The target was a helix-turn-helix transcriptional regulator from Oceanospirillales: MNEPTNVQIINDNAGQPAFAVVPYSEWLKLSAHASDEALIPHEVVEIMVNKNVSLLSAWRRFKKLTQAEMGQRLNTTQAAVAQLEAVGNTPHEATLHRWANALNVSVDALRED

The starting binder was a nanobody of 126 residues: QVQLVESGGGSVQAGGSLRLSCAASGNTSSIYALGWFRQAPGKEREGVAALYPGSGSTYYADSVKGRFTVSLDNAKNTVYLQMNSLKPEDTALYYCAAWVLRRRGGGTFSRVYRYWGQGTQVTVSA

Computed backbone of the complex, before any changes:
């Protein structure tokens, strides 16, 4: 009755750990963090670098969307998309969340510093 | 975190050559990509060439393929752009850029940082 053991270890025939059984809620937390290393695909970064565009623009291009098509998803104009994704622009958090939903990606994958 | 200083710009006649240098300092071991871009008066900024130190891969815009070569001297932390067979259309302010990918505060996410140099002018006369 120390801190409860939330993980069960299943050993192989040689007595070595082979599997870990975790509570589903803990697995959800671990799975969310485990995917963070691949949040931004290398191809998105390569578009950003090679074309010298913003991370937002690189994601849109990676998803093979025109600015007009992105505007349709965001219920806005092509011109507004162009302005929002311009290099050096810092979109508001609410805007980033709308883009994340429209692109089906994590909002953290859209942040530039 | 990363400072970039371009040099090597100047004036040259069409058909000539120039070599641009971009010296990187600071936390250079974290650089994921280095690139050159340019902007001519009245034109949009465009990527010219890029180099990825980890893989050694390079990229060239179609307008410069076969004429420009990007290379890296790891010992000097310097990326070069060798520009041959220069055309008046190559006249522009040339900038070096660096991109850093890193984990946020010990977190699980990669972050993308972009650093810019001051630019160096290249002028190609007919």
């Amino acid at each position: 009755m120390n801190e409860p053991t939330n993980v069960q270890i299943i050993n192989d025939n040689a007595g070595q750990p082979a599997f870990a059984v975790v509570p589903y809620s803990e697995w959800l937390k671990l799975s969310a963090h485990a995917s963070d290393e691949a949040l931004i695909p290398h191809e998105v970064v390569e578009i950003m670098v090679n074309k010298n565009v913003s991370l937002l623009s690189a994601w849109r291009r990676f998803k093979k969307l025109t600015q007009a098509e992105m505007g349709q998803r965001l219920n806005t104009t092509q011109a507004a998309v162009a302005q929002l994704e311009a290099v050096g622009n810092t979109p508001h958090e609410a805007t980033l969340h709308r883009w994340a939903n429209a692109l089906n990606v994590s909002v953290d994958a859209l942040r530039e510093d | 975190q990363v400072q970039l200083v371009e040099s090597g710009g100047g004036s040259v006649q069409a058909g000539g050559s120039l070599r641009l240098s971009c010296a990187a300092s600071g936390n250079t071991s974290s650089i994921y990509a280095l690139g050159w871009f340019r902007q001519a008066p009245g034109k949009e900024r465009e990527g010219v060439a890029a180099l990825y130190p980890g893989s050694g891969s390079t990229y060239y815009a179609d307008s410069v393929k076969g004429r420009f070569t990007v290379s890296l001297d790891n010992a000097k932390n310097t990326v070069y752009l060798q520009m041959n067979s220069l055309k008046p259309e190559d006249t522009a302010l040339y900038y070096c850029a660096a991109w850093v990918l890193r984990r946020r505060g010990g977190g699980t996410f990669s972050r993308v940082y972009r650093y810019w140099g001051q630019g160096t002018q290249v002028t190609v006369s007919a």

The site combined a helical patch of the target, including H42, V45, E46, M48, V49 and N50, with neighbouring loops and the acidic end of the chain. At the start, the binder's Y32 and A33 in CDR1, Y52 and Y59 in CDR2, and W99 and L101 in CDR3 covered this patch. Later CDR3 residues reached target D113, while framework residues F37 and W116 met target N52 and V87.

Numbering is sequential along each chain, not by an antibody scheme, and residues belong to the binder unless assigned to the target. All structures and outcomes here were predicted by computation, and none came from an assay.

In the first step, W99M, predicted binding deteriorated sharply. The tryptophan had rested against target M48 and V49, and with methionine no reliable arrangement of the complex emerged. A flexible chain apparently could not stand in for the rigid ring in this setting, although both are hydrophobic. The starting design remained the running best.

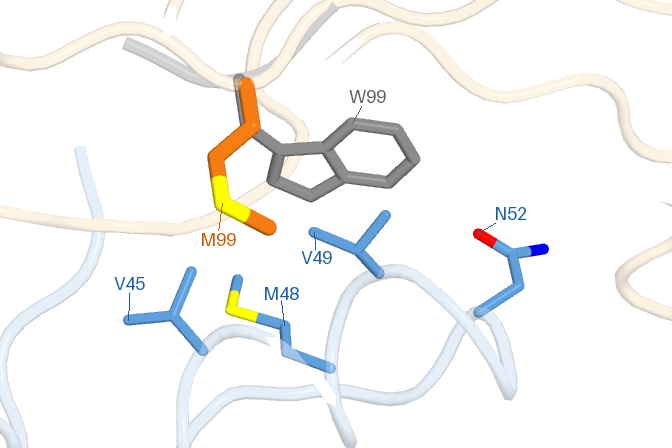
W99M beside target M48 and V49, with the old side chain in gray, the new one in orange and target residues in blue. The close-ups each come from a single predicted structure, whose polar contacts are dashed; the text follows the consensus of the predictions, so the two can differ.

After Y32Q, Y52A and Y59F in step two, the modelled interface was plausibly much less stable. Y32 had covered target H42 and V45, Y52 had lain against target E46 and V49 while hydrogen-bonding to target N50, and Y59 had touched that same asparagine. The variant could not be placed with confidence. Lost aromatic surface was a reasonable explanation, but no single change was isolated.

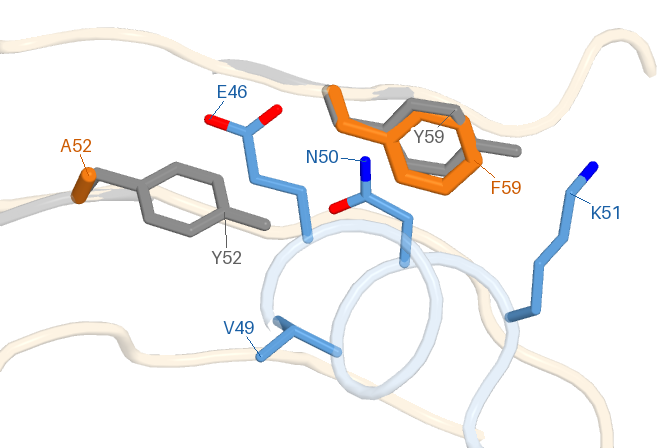
Y59F and Y52A near target E46, V49 and N50.

In the Y32D, A33S and Y52E variant of step three, predicted recognition of the target was poorer. Again the binding geometry was uncertain. The changes put acids and a hydroxyl where the binder had covered target V45 and V49, with E52 potentially near target E46. Burying polar groups and bringing like charges together could both have been costly.

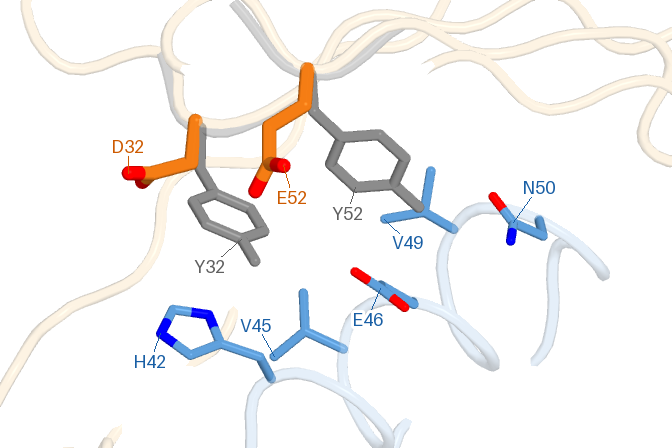
Y52E and Y32D with target H42, V45, E46 and V49.

Step four made F109I in CDR3, and predicted binding improved. Phenylalanine had leaned on target L39 and D108. Isoleucine instead settled against target I40, H42 and V45, and its backbone hydrogen-bonded to that of target I40. The smaller, branched side chain probably let the loop sit more snugly, outweighing the loss of contact between Y52 and target E46. This variant became the running best.

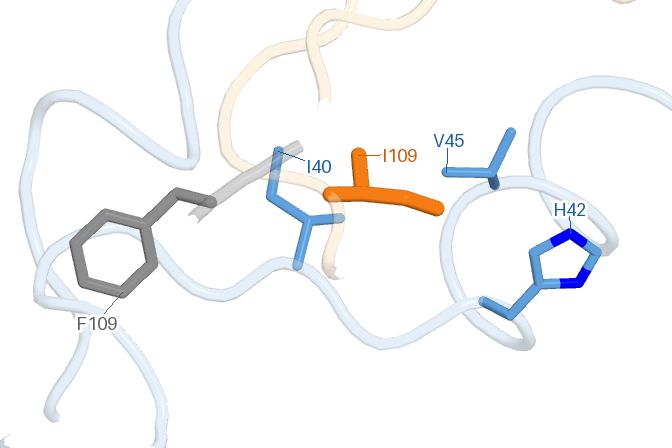
F109I with target I40, H42 and V45.

After Y32L, Y59S and S110V in step five, the computed interface was plausibly more stable. The binder shifted. L32 kept contact with target V45 but gave up the tyrosine's packing and hydrogen bond with target H42. S59 hydrogen-bonded to target N50, and V110 lay against target L39, whereas serine had only grazed the surface. R103 also gained a salt bridge to target D36, while L101 left target V45. The credit could not be divided, and all three changes were carried forward.

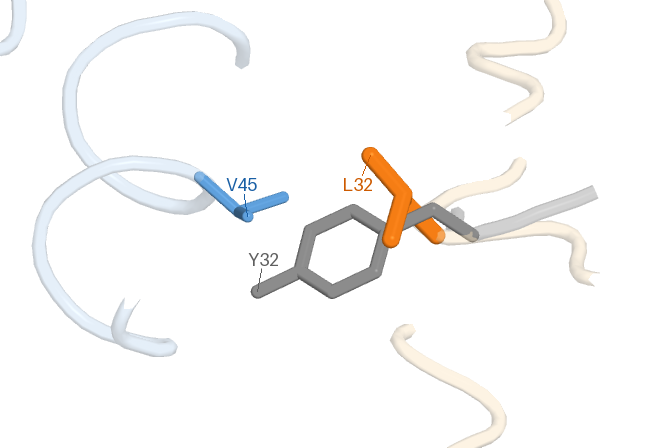
Y32L beside target V45.

In the Y113K variant of step six, predicted recognition was intact, at about the same level. Lysine lay against target D113 as tyrosine had, without forming a salt bridge of its own, although the binder's R111 gained one there. This CDR3 position seemed not to need a ring. The running best was unchanged.

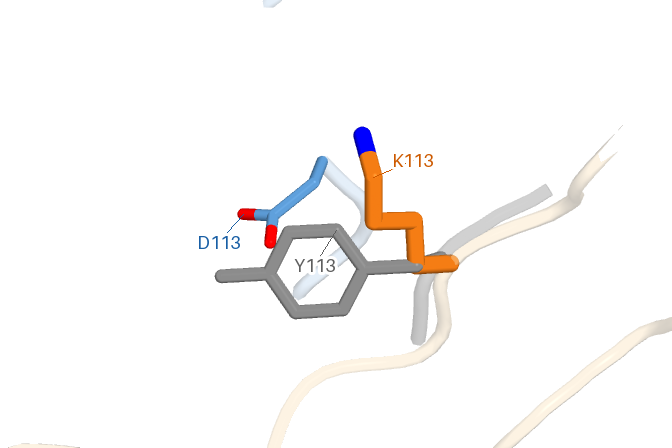
Y113K beside target D113.

Predicted binding after T108M, the seventh step, remained comparable. Threonine in CDR3 had only brushed target D108, whereas methionine reached target W27. The added hydrophobic contact brought no evident net benefit, and the change was not kept.

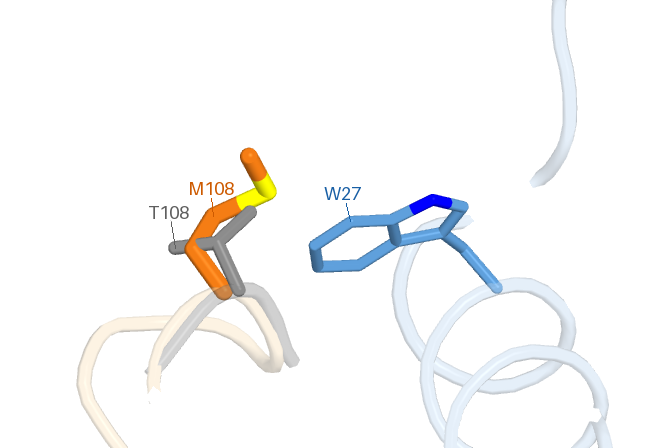
T108M with target W27.

Step eight combined T108S, V110K and V112Y, after which the modelled interface was plausibly far less stable. S108 made no lasting contact, and K110 exchanged packing on target L39 for a salt bridge to target D36. Y112 touched more of the target than valine had, but lost the backbone hydrogen bond to target R111. The bulky ring may have disturbed the pairing of the backbones, and an exposed salt bridge may have been poor compensation for hydrophobic contact.

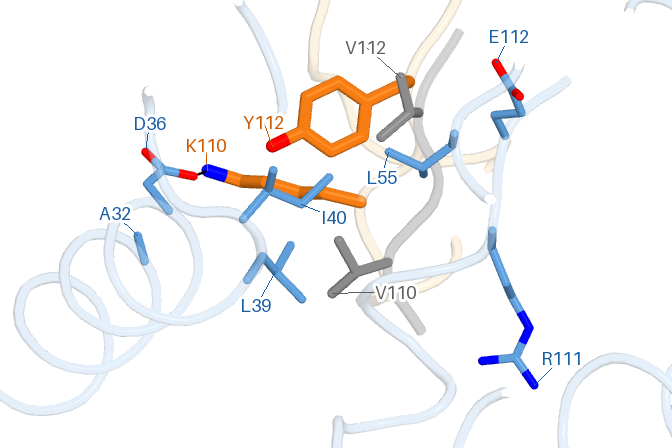
V112Y and V110K among target D36, L39, I40, L55, R111 and E112.

In the L32Y, W99V and Y113K variant of step nine, predicted recognition was better. The restored Y32 hydrogen-bonded to target H42 while still covering target V45. V99 kept contact with target M48 but not V49, and K113 stayed against target D113. The binder shifted, bringing framework residues F37 and R45 onto target V87, while S59 lost its hydrogen bond.

Tryptophan was therefore not indispensable at position 99, despite the first step. Compact valine may have suited the new seating, although its own contribution was not isolated. This variant, with all three changes, became the running best.

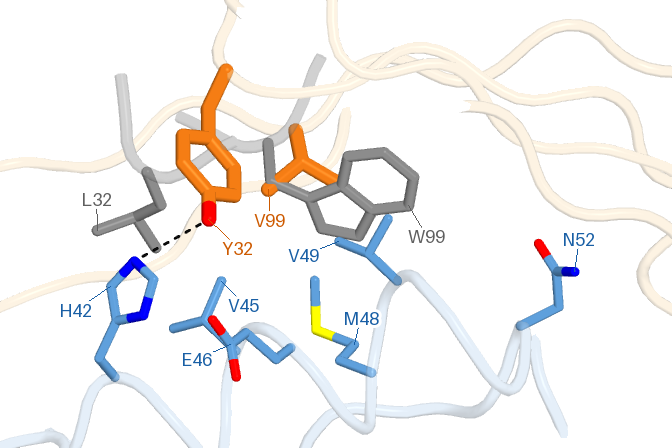
W99V and L32Y with target H42, V45, M48 and V49.

Predicted binding after V110T, K113Y and R114Y in step ten deteriorated greatly. R114 had lain against target M48, hydrogen-bonded to the backbones of target V53 and E112, and formed a salt bridge with that glutamate. Tyrosine offered only packing. T110 lost the valine's contact with target A38, while position 113 still touched target D113. The loss of the arginine's polar network was a likely cause, though not one tested alone.

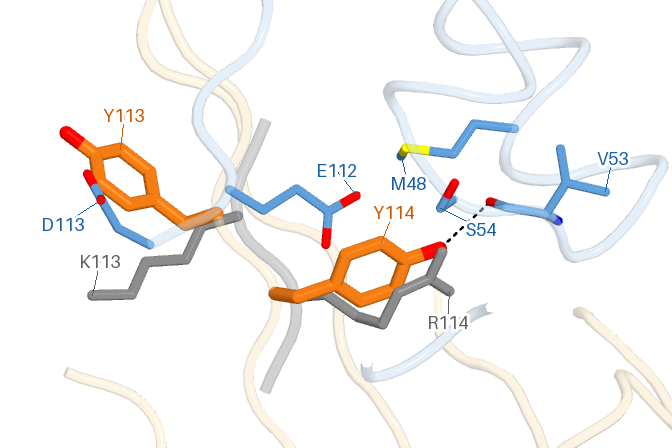
R114Y and K113Y with target M48, V53, E112 and D113.

With Y52H, V99T and I109G in step eleven, the computed interface was plausibly less stable. H52 preserved the contact with target V49 and the hydrogen bond to target N50, and T99 moved from target M48 to V49. Glycine, lacking a side chain, gave up the packing on target I40 and H42, and the backbone hydrogen bond went too. That loss may have outweighed new contacts between Y32 and target E46.

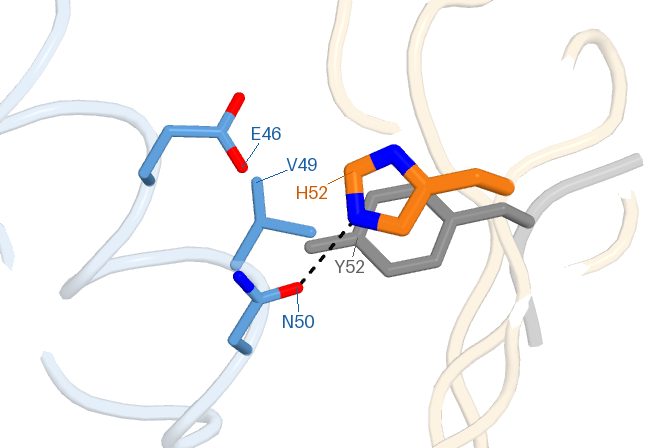
Y52H near target E46, V49 and N50.

In the Y32R, R103L and T108L variant of step twelve, predicted recognition was much poorer. R32 traded the hydrogen bond with target H42 for a salt bridge to target E37 and a bond to the backbone of target I40. Neither leucine found a firm contact, although T108 had rested on target L39. As the binder shifted, A33 left target V49, and F37 and R45 left target V87. The new polar contacts seemingly came at the expense of the overall fit.

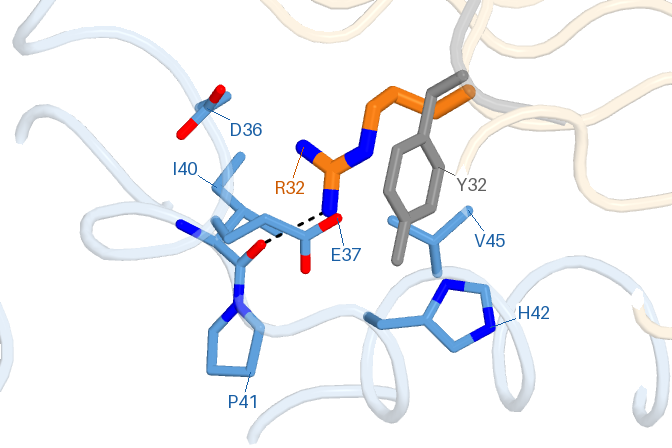
Y32R with target E37, I40, H42 and V45.

Step thirteen introduced A50N, V110L and R111I, and predicted binding deteriorated markedly. In CDR2, the new asparagine hydrogen-bonded to target N52 and the backbone of target V49, but L110 lost the hold on target A38. The binder's R111 had formed a salt bridge and a hydrogen bond with target D113, which isoleucine scarcely reached. Those interactions may have been worth the arginine's closeness to the like-charged target R111.

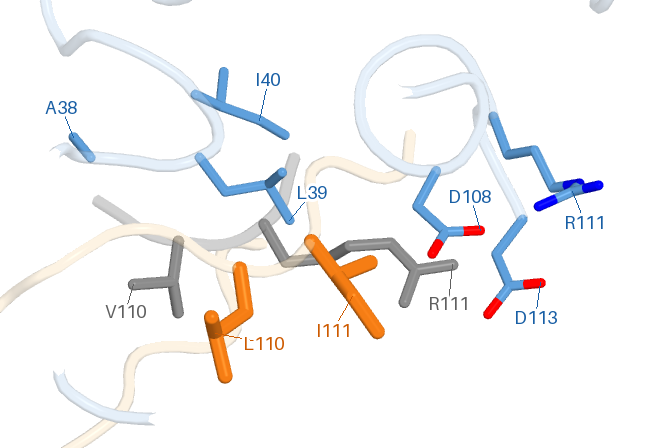
R111I and V110L among target A38, L39, I40, R111 and D113.

After A50V, Y52F and R104K in step fourteen, the modelled interface was plausibly less stable. V50 remained at the margin, and K104 preserved the arginine's salt bridge to target E37. F52 still covered target V49 but, without a hydroxyl, lost the hydrogen bond to target N50 along with the packing there. This pointed to a useful role for the tyrosine hydroxyl, without excluding effects from the other changes.

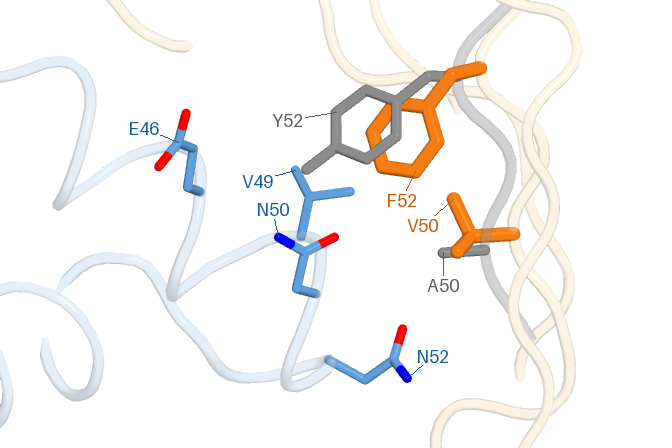
Y52F and A50V near target V49, N50 and N52.

In the I109E variant of step fifteen, predicted recognition was far poorer. Glutamate abandoned target I40 and H42 for a salt bridge with target R111, which also placed it near the acidic target D108. The binder moved, losing contacts with target V49 and V87. A charged group appeared ill suited to the place that isoleucine had filled.

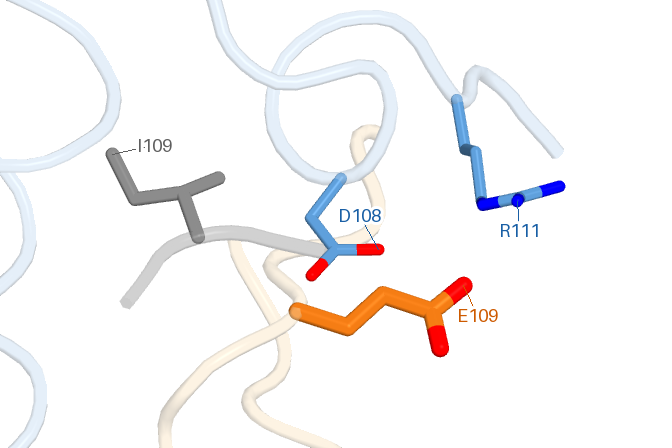
I109E with target D108 and R111.

Predicted binding after I109T in step sixteen deteriorated steeply. Threonine branches like isoleucine, but is shorter and polar, and it held no steady contact with the target. The binder shifted, and R114 lost its packing on target M48 and its backbone bond to target E112. Branching alone seemed insufficient, and the larger nonpolar surface of isoleucine probably helped to position the rest of the loop.

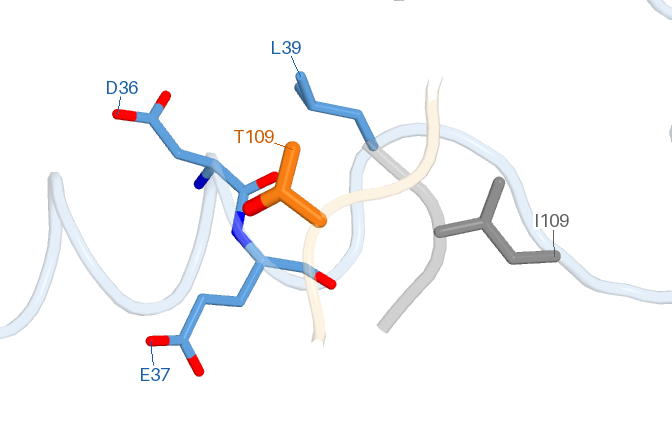
I109T near target D36, E37 and L39.

After I109L, V112S and R114N in step seventeen, the computed interface was plausibly much less stable. No dependable model of the complex emerged, so only the old contacts offered clues. V112 had nestled among target I40, M48 and L55, a hydrophobic setting unlikely to favor serine, and asparagine could not reproduce the salt bridge of R114. Whether leucine alone would have served at position 109 remained open.

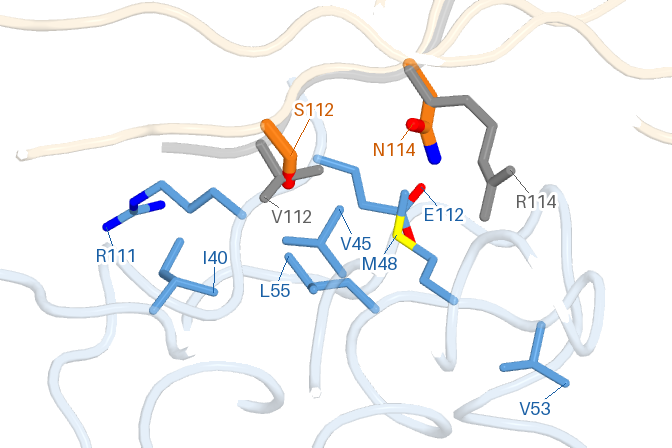
V112S and R114N among target I40, M48, V53, L55 and E112.

In the Y32K variant of step eighteen, predicted recognition was much poorer. Lysine left target H42 and V45 to hydrogen-bond with target H33 and form a salt bridge with target D36. As in step twelve, A33 came away from target V49, and F37 and R45 from target V87. Here a single change sufficed, suggesting that a positive charge at position 32 drew the binder toward the target's acidic D36 and E37 and out of its better seating.

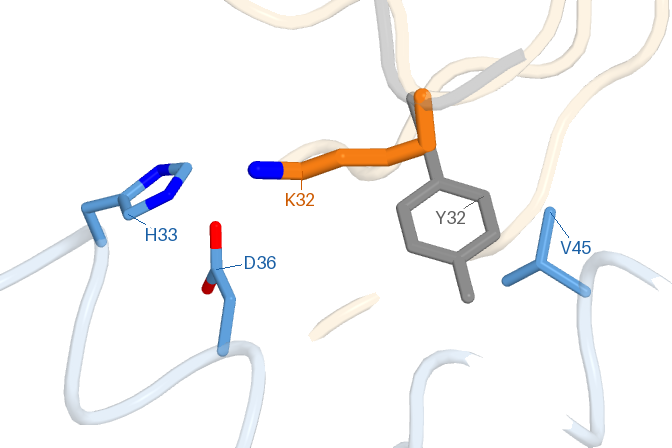
Y32K with target H33, D36 and V45.

Step nineteen combined Y32R, S59R and R114Y, and predicted binding deteriorated severely. R32 paired with target E37 and R59 with target E46, but Y114 retained only the contact with target M48. The binder again shifted, with the same losses at target V49 and V87. New salt bridges apparently did not repay the loss of established packing and of the R114 network.

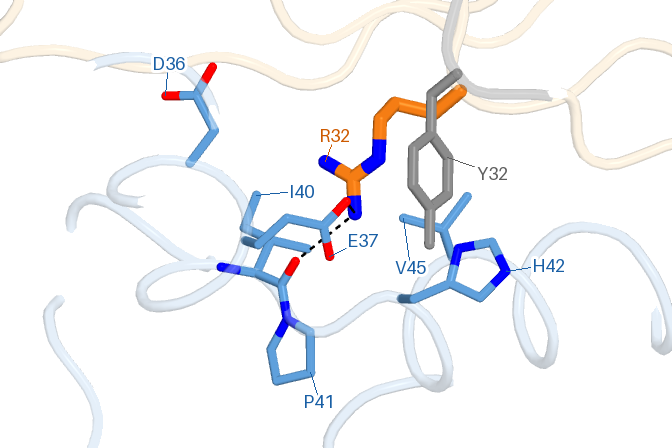
Y32R among target D36, E37, I40, H42 and V45.

The best design overall was that of step nine. It differed from the start by Y59S, W99V, F109I, S110V and Y113K, had a confidently modelled interface, and was predicted to bind far better.

Its sequence was: QVQLVESGGGSVQAGGSLRLSCAASGNTSSIYALGWFRQAPGKEREGVAALYPGSGSTSYADSVKGRFTVSLDNAKNTVYLQMNSLKPEDTALYYCAAVVLRRRGGGTIVRVKRYWGQGTQVTVSA

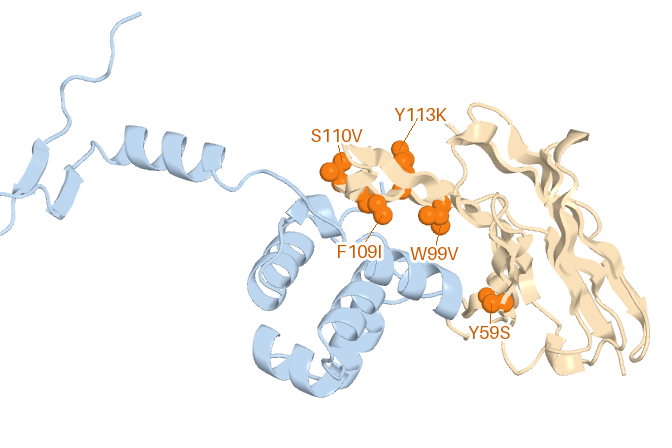
The final complex, with the target in pale blue, the binder in pale orange and the side chains that differ from the start as orange spheres.

Taken together, the predictions favored a CDR3 that laid aliphatic side chains against the target's loop and helices. The clearest preference was for isoleucine at position 109, touching target I40 and H42 and pairing backbones with target I40. Phenylalanine, glutamate and threonine each fared worse in direct comparisons. Valines at 99, 110 and 112 covered target M48, A38, I40 and L55, while arginines at 111 and 114 engaged target D113 and E112, although the support for these came from combined changes. Position 113 accepted tyrosine or lysine, and position 108 tolerated methionine in an earlier design.

Over the helical patch, the predictions favored an uncharged residue with nonpolar bulk at position 32, tyrosine or leucine, against target V45, and tyrosine at 52 to cover target V49 and hydrogen-bond to target N50. A33 on target V49 and framework residues F37, R45 and W116 on target V87 completed the fit. The predictions disfavored charge at position 32, small or polar residues at 109, removal of the arginines at 111 and 114, and new salt bridges gained at the cost of existing packing.